The target is a helix-turn-helix domain-containing protein from Lactobacillaceae.

Target sequence: MSSITYSERIKIETFCDLGLTNIQMAERLKRSPSTISYELSRCQPYQAELAQANAEYKRAHCGRKTKLNAKLKQIILNHLRLSWSPEVIAHELKLATKSIYNWLYQGKIEFSLSELPEHGLRQRRNLD

Starting minibinder sequence: SEEEQRRRIQARVEFLTVFFNQMEEVFNEYVRTGKVIENLTMEDPENGPMRLTQGFPRESDGLSEEERQEEIEETREYIQVRLDILEEFKNQ

In silico complex, binder last:
């Protein structure tokens, strides 16, 4: 059985937008309900680009690194704007923390390092 | 109920179809001009403002021309797959 393709992830994102059940999605994609259930667990709310990045991240533990593209950049930027630290973003999105810092340091994500929310989050923890 | 779910699905299909048709128009203009309009949104009755240019590749992304063309084709596929799926639900 082949792995879920990016095209299929776009379809799953649409089915989620429409409110289809796992069984309905499985039937339309000709996949098992358990395959759909596992795929949906990759991220919440389901976004095809984030699910794709999660799949690539798991393969990177076999020696391959996630590449920054425009869609992933926007997802990371949205979380930074919600005051998530790079460490939290990496953990929740299943990305390498070092990659997020490298992208910020290289200027590939348009967000100031001085505005990183870990000052607030780390300060709260450090004041304990 | 099944009737309530069917009505919600139809309303979602209607909104999303308008949204992705508009995204396609904006995307085609972006491909022609290379310029991304950052503040262009459409109001989703369920989720608030949705950005029409989210995920379009920017010059600031630092992509090679090959990488940029790959992302453009990926975005074209994204829009087309979304519209194709929505059309299936309109033609039940």
């Amino acid at each position: 059985m082949s792995s879920i393709t990016y095209s299929e992830r776009i379809k799953i994102e649409t089915f989620c937008d429409l409110g289809l059940t796992n069984i309905q999605m499985a039937e339309r994609l000709k996949r098992s309900p358990s395959t759909i259930s596992y795929e949906l667990s990759r991220c919440q709310p389901y976004q095809a680009e984030l699910a794709q990045a999660n799949a690539e991240y798991k393969r990177a533990h076999c020696g391959r690194k996630t590449k920054l593209n425009a869609k992933l950049k926007q997802i990371i930027l949205n979380h930074l704007r919600l005051s998530w630290s790079p460490e939290v973003i990496a953990h929740e999105l299943k990305l390498a923390t070092k990659s997020i810092y490298n992208w910020l340091y290289q200027g590939k994500i348009e967000f100031s390092l001085s505005e990183l929310p870990e000052h607030g989050l780390r300060q709260r923890r450090n004041l304990d | 109920s099944e009737e309530e779910q069917r009505r919600r699905i139809q309303a979602r299909v209607e909104f999303l179809t308008v949204f992705f048709n508009q995204m396609e128009e904006v995307f085609n203009e972006y491909v022609r001009t290379g310029k991304v309009i950052e503040n262009l949104t459409m109001e989703d009755p369920e989720n608030g403002p949705m950005r029409l240019t989210q995920g379009f590749p920017r010059e600031s992304d630092g992509l090679s021309e090959e990488e940029r063309q790959e992302e453009i084709e990926e975005t074209r596929e994204y829009i087309q797959v979304r519209l194709d799926i929505l059309e299936e639900f309109k033609n039940q």

All structures and binding outcomes here are computed predictions, and none has been tested by experiment.

## Candidate 1: L16M + P57S

With L16M + P57S, the candidate is expected to be a weaker binder than the starting design. In the binder's first helix, M16 rests against target D17, which leucine only grazed. Loop residue S57 gives up proline's faint contact with target A70, and the salt bridge from binder D61 to target K73 disappears. These losses may outweigh the closer fit, and the starting design is kept.

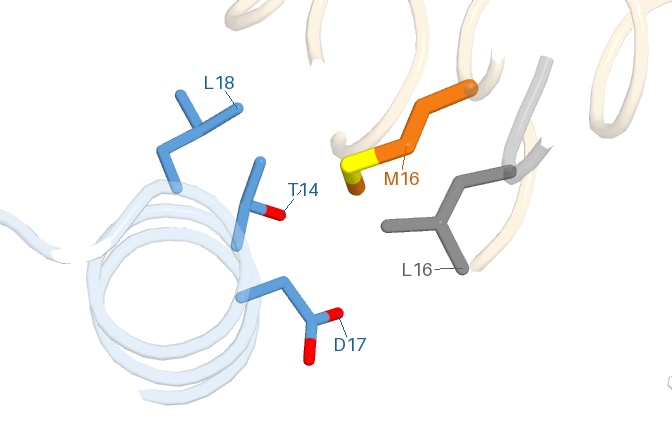
L16M near target T14, D17 and L18, with the old side chain in gray, the new one in orange and target residues in blue. In every panel, a dashed line is a polar contact in that particular model; the text goes by what most predictions agree on, which may be fewer bonds.

## Candidate 2: R8Y + L16H

Predicted affinity rises with R8Y + L16H. Y8 forfeits arginine's hydrogen bonds to the backbone of target D17 and L18, while H16 settles against D17. Other residues of the first helix now engage: Q5 hydrogen-bonds to target Q24, I9 meets target L20, and R12 bonds to the D17 backbone. The helix seems better seated, though neither replacement can take sole credit. This becomes the best design so far.

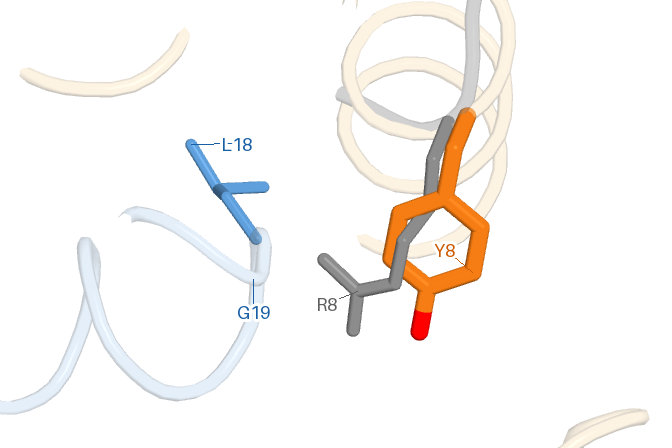
R8Y beside target L18 and G19, with the old binder overlaid on the new pose.

## Candidate 3: I85V

I85V, in the binder's second helix, is predicted to be helpful. Isoleucine contacts target K11 and T14, whereas valine also reaches F15, and binder V81 regains an earlier contact with K11. A side chain shorter by one carbon probably lets the helices sit closer. V85 is carried forward.

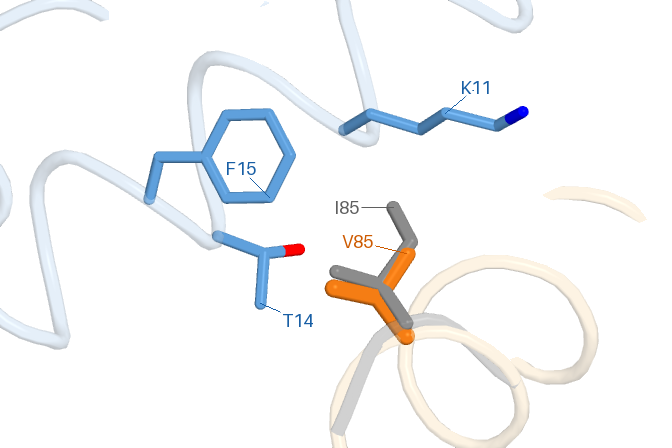
I85V among target K11, T14 and F15, with the old binder overlaid on the new pose.

## Candidate 4: I9A + E77R

Predicted affinity falls with I9A + E77R. I9 covers target L18 and L20, but alanine only brushes L18. In the second helix, R77 loses glutamate's marginal contact with target S7. Uncovering the two leucines is the likelier cost, and neither replacement is kept.

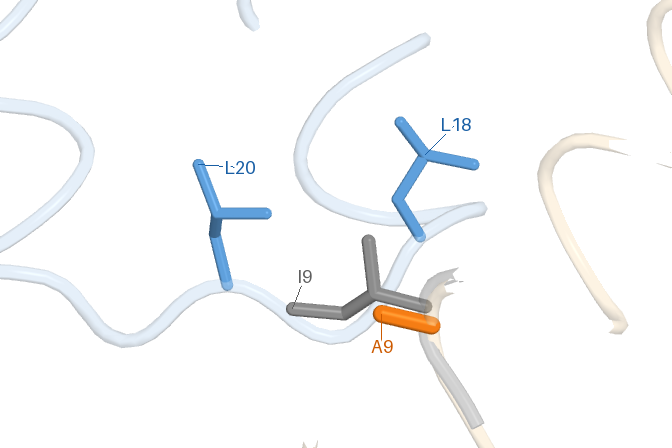
I9A next to target L18 and L20.

## Candidate 5: G55D + T75Y

G55D + T75Y leaves predicted affinity about level. Loop residue G55 lies lightly against target A70 and K71, and T75 in the second helix hydrogen-bonds to K71. Neither new residue holds a contact, the binder repositions, and its D61 parts from target K73. This region therefore seems to contribute little. The best design so far stands.

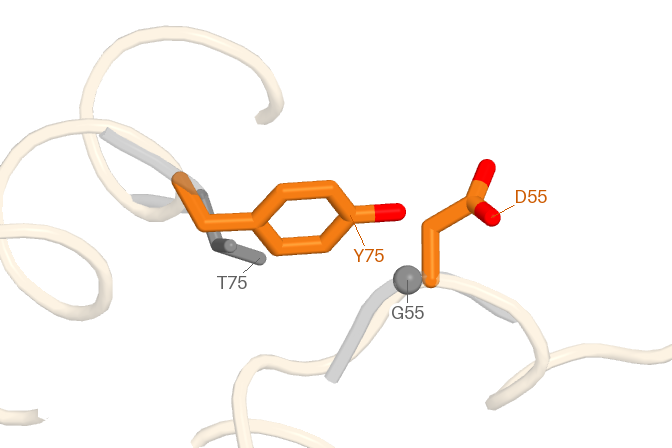
G55D + T75Y with the old binder overlaid on the new pose and no target residue near enough to draw.

## Candidate 6: T75I + V85L

T75I + V85L is expected to give a weaker binder and is set aside. I75 cannot hydrogen-bond to target K71, and the binder moves, while L85 retains target K11, T14 and F15. Candidate 5 lost the same bond without penalty, so leucine's bulk is the more plausible cause, although the contacts show no defect there.

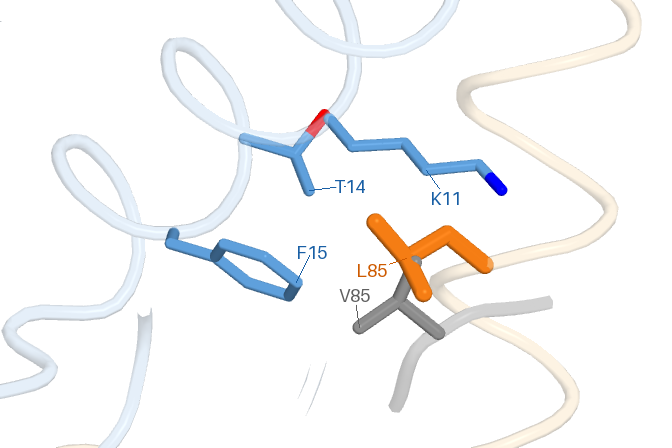
V85L among target K11, T14 and F15.

## Candidate 7: D61E + E70R

D61E + E70R is predicted to be harmless but offers no gain, so it is not adopted. Salt bridges break between loop residue D61 and target K73, and between second-helix residue E70 and target K67, as the binder changes position. These pairings appear dispensable, perhaps because water competes well for exposed charges.

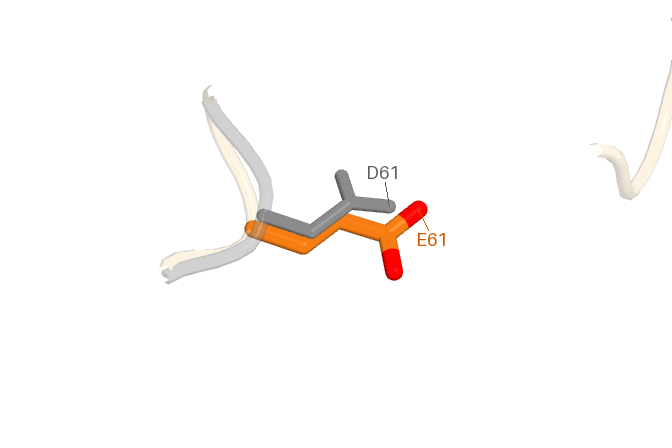
D61E with the old binder overlaid on the new pose and no target residue within drawing range.

## Candidate 8: G55S + R82D

Predicted affinity falls steeply with G55S + R82D, and both are discarded. In the best design so far, R82 extends from the second helix to lie against target I10 and T14, hydrogen-bond to T14, and form salt bridges with E13 and D17. The candidate cannot be placed reliably on the target. Since position 55 tolerated change earlier, the likely cause is a short, negative aspartate facing these acidic residues.

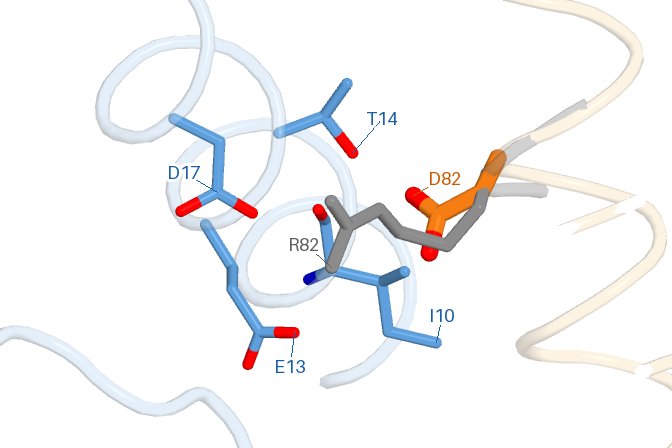
R82D near target I10, E13, T14 and D17, with the candidate overlaid on the earlier design's pose.

## Candidate 9: V13M + R82Y

The V13M + R82Y candidate is expected to be a much weaker binder and is dropped. In the first helix, M13 only skims target L18, where valine fits closely. Y82 touches target T14 and hydrogen-bonds to D17, but loses I10 and the salt bridges, and the binder is displaced. A neutral hydrogen-bond donor seems a poor substitute for arginine, though M13 may share the cost.

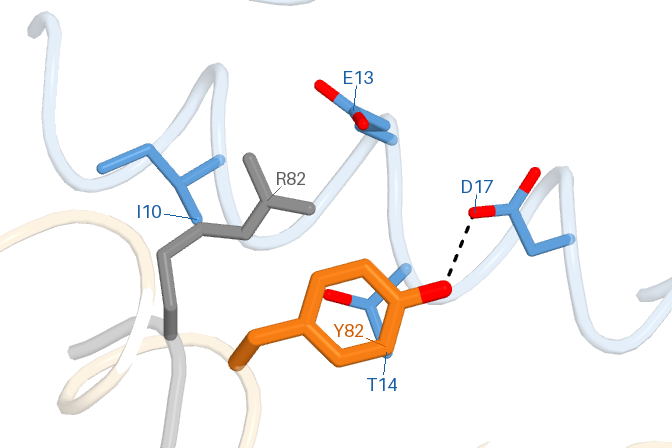
R82Y facing target I10, E13, T14 and D17.

## Candidate 10: R12M + L86E

R12M + L86E is predicted to be harmful. Methionine cannot supply R12's side-chain hydrogen bond to the target D17 backbone, and it draws away from L18. In the second helix, E86 keeps target T14 but also loses L18. Both replacements thus loosen the cover over this leucine, a plausible reason for the decline, and neither is retained.

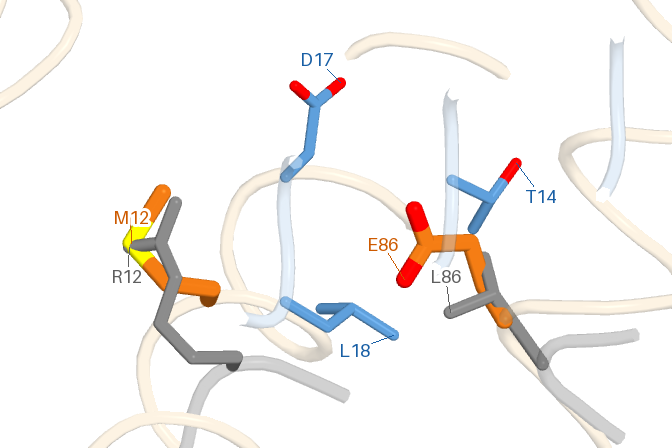
R12M + L86E around target T14, D17 and L18.

## Candidate 11: V13I + S60T

With V13I + S60T, predicted affinity falls sharply. I13 still meets target L18, while loop residue T60 loses serine's hydrogen bond to target E110. The binder moves, and its Q5 releases the target G19 backbone. Extra bulk at 13 may unseat the first helix, but the contacts do not clearly explain so large a drop. The best design so far is unchanged.

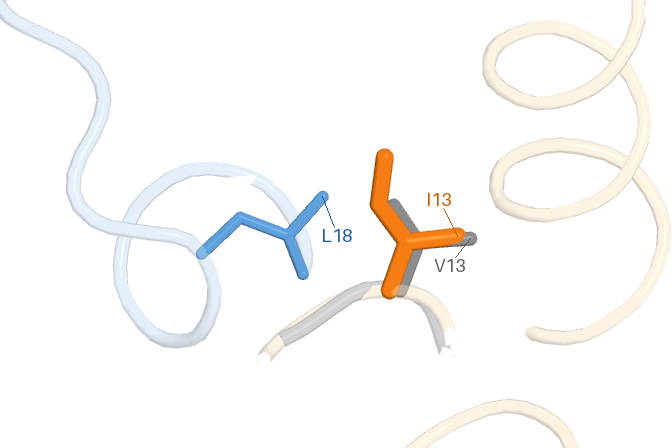
V13I beside target L18, with the old binder overlaid on the new pose.

## Candidate 12: Q5N + V85E

Q5N + V85E is predicted to be very harmful and is rejected. No dependable bound arrangement emerges. Asparagine may be too short for Q5's hydrogen bonds to target Q24 and the G19 backbone. Probably more serious, E85 would bury a charge where valine nestles against target K11, T14 and F15.

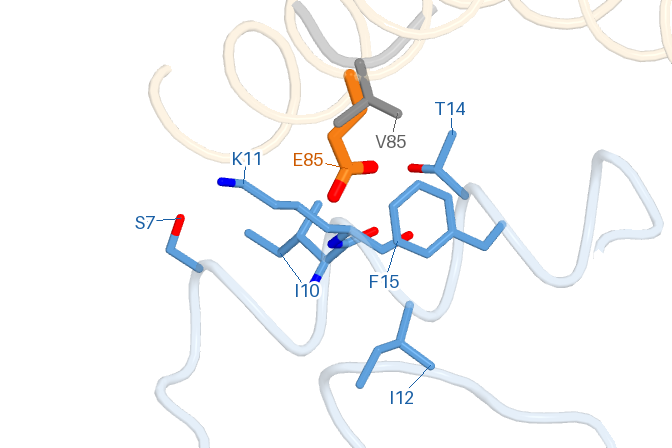
V85E near target K11, T14 and F15, with the candidate overlaid on the earlier design's pose.

## Candidate 13: R51K + F89Y

R51K + F89Y yields what is expected to be a weaker binder, so both are left behind. Strand residue K51 loses a faint contact with target Q74. Late in the second helix, Y89 keeps target L18, L20 and R28 but not F15, and binder Q92 gains a hydrogen bond to R28. Tyrosine's hydroxyl may suit this largely nonpolar patch poorly, though the pair does not isolate that effect.

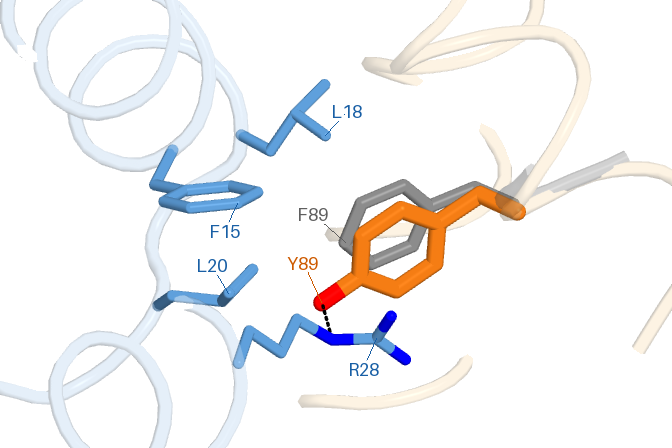
F89Y among target F15, L18, L20 and R28.

## Candidate 14: R82A + L86P

A large fall in predicted affinity follows R82A + L86P, and the candidate is abandoned. Its position on the target is uncertain. Alanine cannot pair with target E13 and D17, and proline probably distorts the second helix where L86 covers target T14 and L18. Either could be enough.

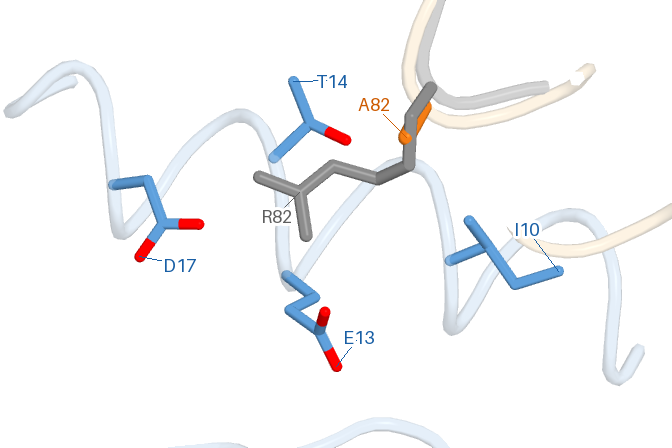
R82A near target I10, E13, T14 and D17, with the candidate overlaid on the earlier design's pose.

## Candidate 15: V81I + F89M

The V81I + F89M candidate is expected to be a stronger binder. In the second helix, I81 keeps target I10 and K11 and extends to S7. M89 contacts target L18, L20 and R28, and binder Q92 hydrogen-bonds to R28. Like Y89, methionine gives up target F15, so that loss alone is unlikely to explain candidate 13. Isoleucine's reach, methionine's flexibility or both may help, and this is now the best design so far.

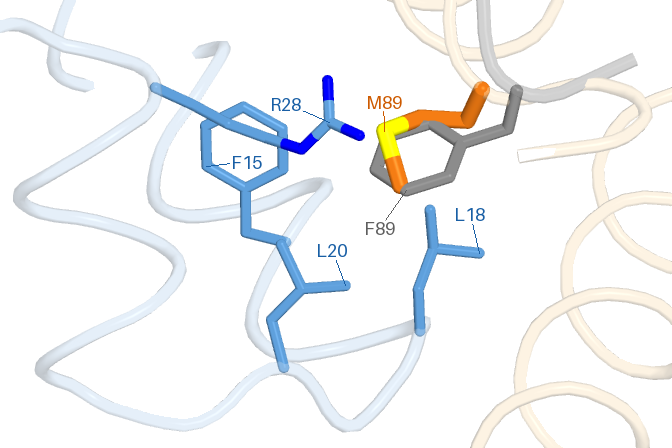
F89M among target F15, L18, L20 and R28.

## Candidate 16: Q92D

Q92D makes little difference to predicted affinity. At the binder's C-terminus, a hydrogen bond to target R28 becomes a salt bridge. The added attraction may be offset by the cost of drawing charged groups out of water. Q92 stays.

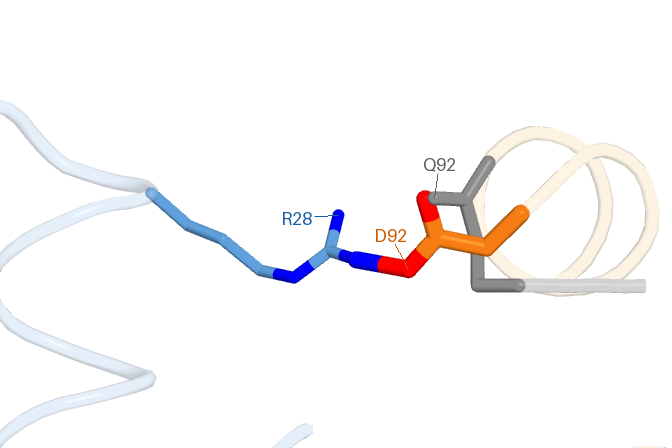
Q92D beside target R28, with the old binder overlaid on the new pose.

## Candidate 17: I81V + R82M

I81V + R82M is expected to make a far weaker binder and is not kept. The complex cannot be modelled with confidence. Valine served at 81 in earlier designs, which points toward M82. Methionine offers much of arginine's length but no charge for target E13 and D17.

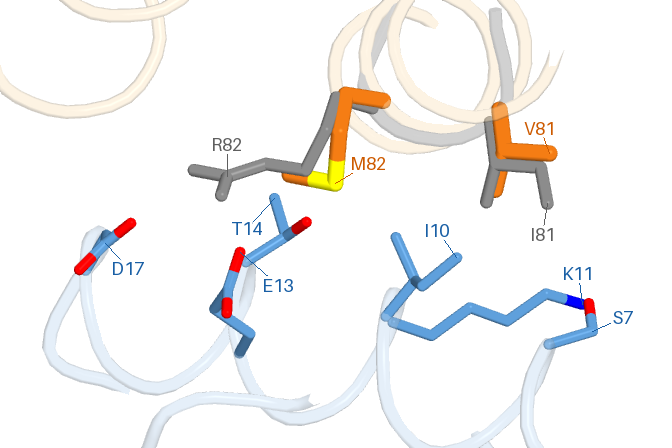
I81V + R82M near target S7, I10, K11, E13, T14 and D17, with the candidate overlaid on the earlier design's pose.

## Candidate 18: I9F + Y78W

Predicted affinity falls heavily with I9F + Y78W, and both are discarded. In the second helix, W78 preserves tyrosine's contact with target I10 and hydrogen bond to E13, and adds K71. F9 keeps target L20 but loses L18, while binder Q5 and R12 lose their bonds to target Q24 and D17. The phenyl ring may pry the first helix away, though tryptophan could also contribute.

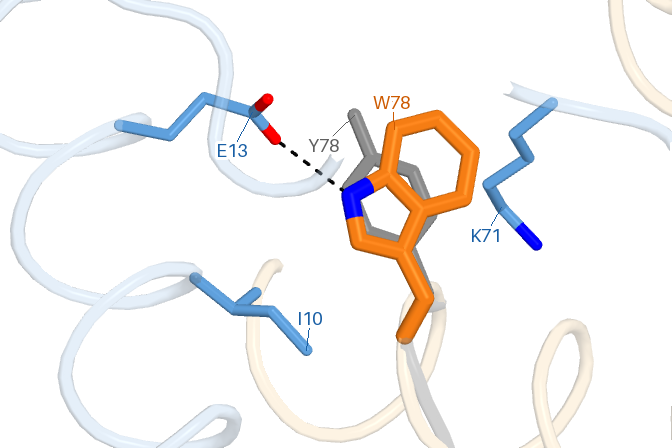
Y78W near target I10, E13 and K71, with the old binder overlaid on the new pose.

## Candidate 19: V85I

Restoring isoleucine with V85I is predicted to be harmful. I85 touches target T14 and F15 but loses K11. As in candidate 3, valine appears to fit all of these neighbors better than isoleucine does, and it is retained.

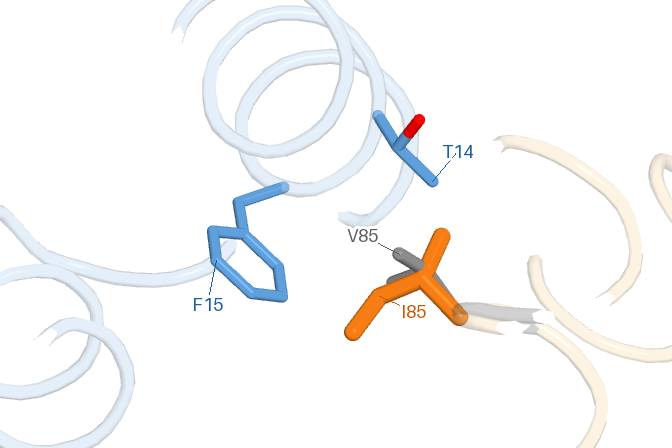
V85I beside target T14 and F15, with the old binder overlaid on the new pose.

## What the target asks of a binder

Candidate 15 is the best design overall, carrying R8Y + L16H + V81I + I85V + F89M. Its interface is modelled with confidence, and it is expected to be a much stronger binder than the starting design.

Final sequence: SEEEQRRYIQARVEFHTVFFNQMEEVFNEYVRTGKVIENLTMEDPENGPMRLTQGFPRESDGLSEEERQEEIEETREYIQIRLDVLEEMKNQ

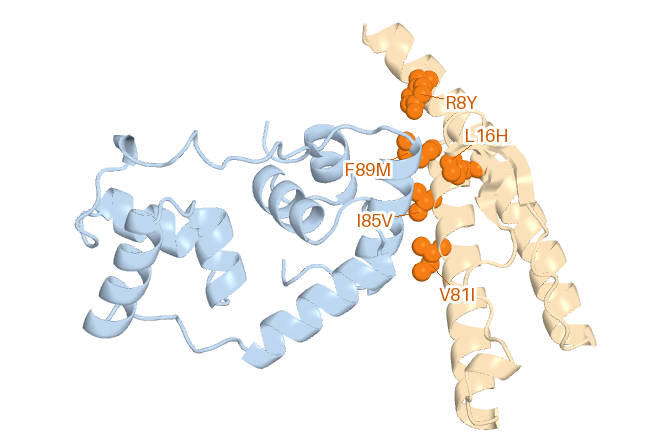
The final complex, with the target in pale blue, the binder in pale orange and side chains that differ from the start as orange spheres.

The predictions favor two binder helices covering the target from S7 to R28. In the second helix, they favor arginine at 82, opposite target E13 and D17; every candidate that replaces it fares far worse, though each carries another replacement too. Around it, they favor Y78 for hydrogen bonding to target E13 and nonpolar side chains of fitting size: isoleucine at 81, a compact valine at 85, leucine at 86 and methionine at 89.

In the first helix, the predictions favor I9 and V13 against the target's L18 and L20 patch, with Q5 and R12 donating hydrogen bonds to target Q24 and the D17 backbone. H16, introduced together with Y8, rests against D17. Position 92 accepts either glutamine or aspartate opposite target R28, and salt bridges to target K67 and K73 appear optional.

The predictions argue against losing the positive charge at 82, enlarging 85 or 13, making 9 much smaller or larger, placing glutamate at 85 or 86, and putting proline within the second helix. Of these cautions, only the preference for valine over isoleucine at 85 rests on single replacements.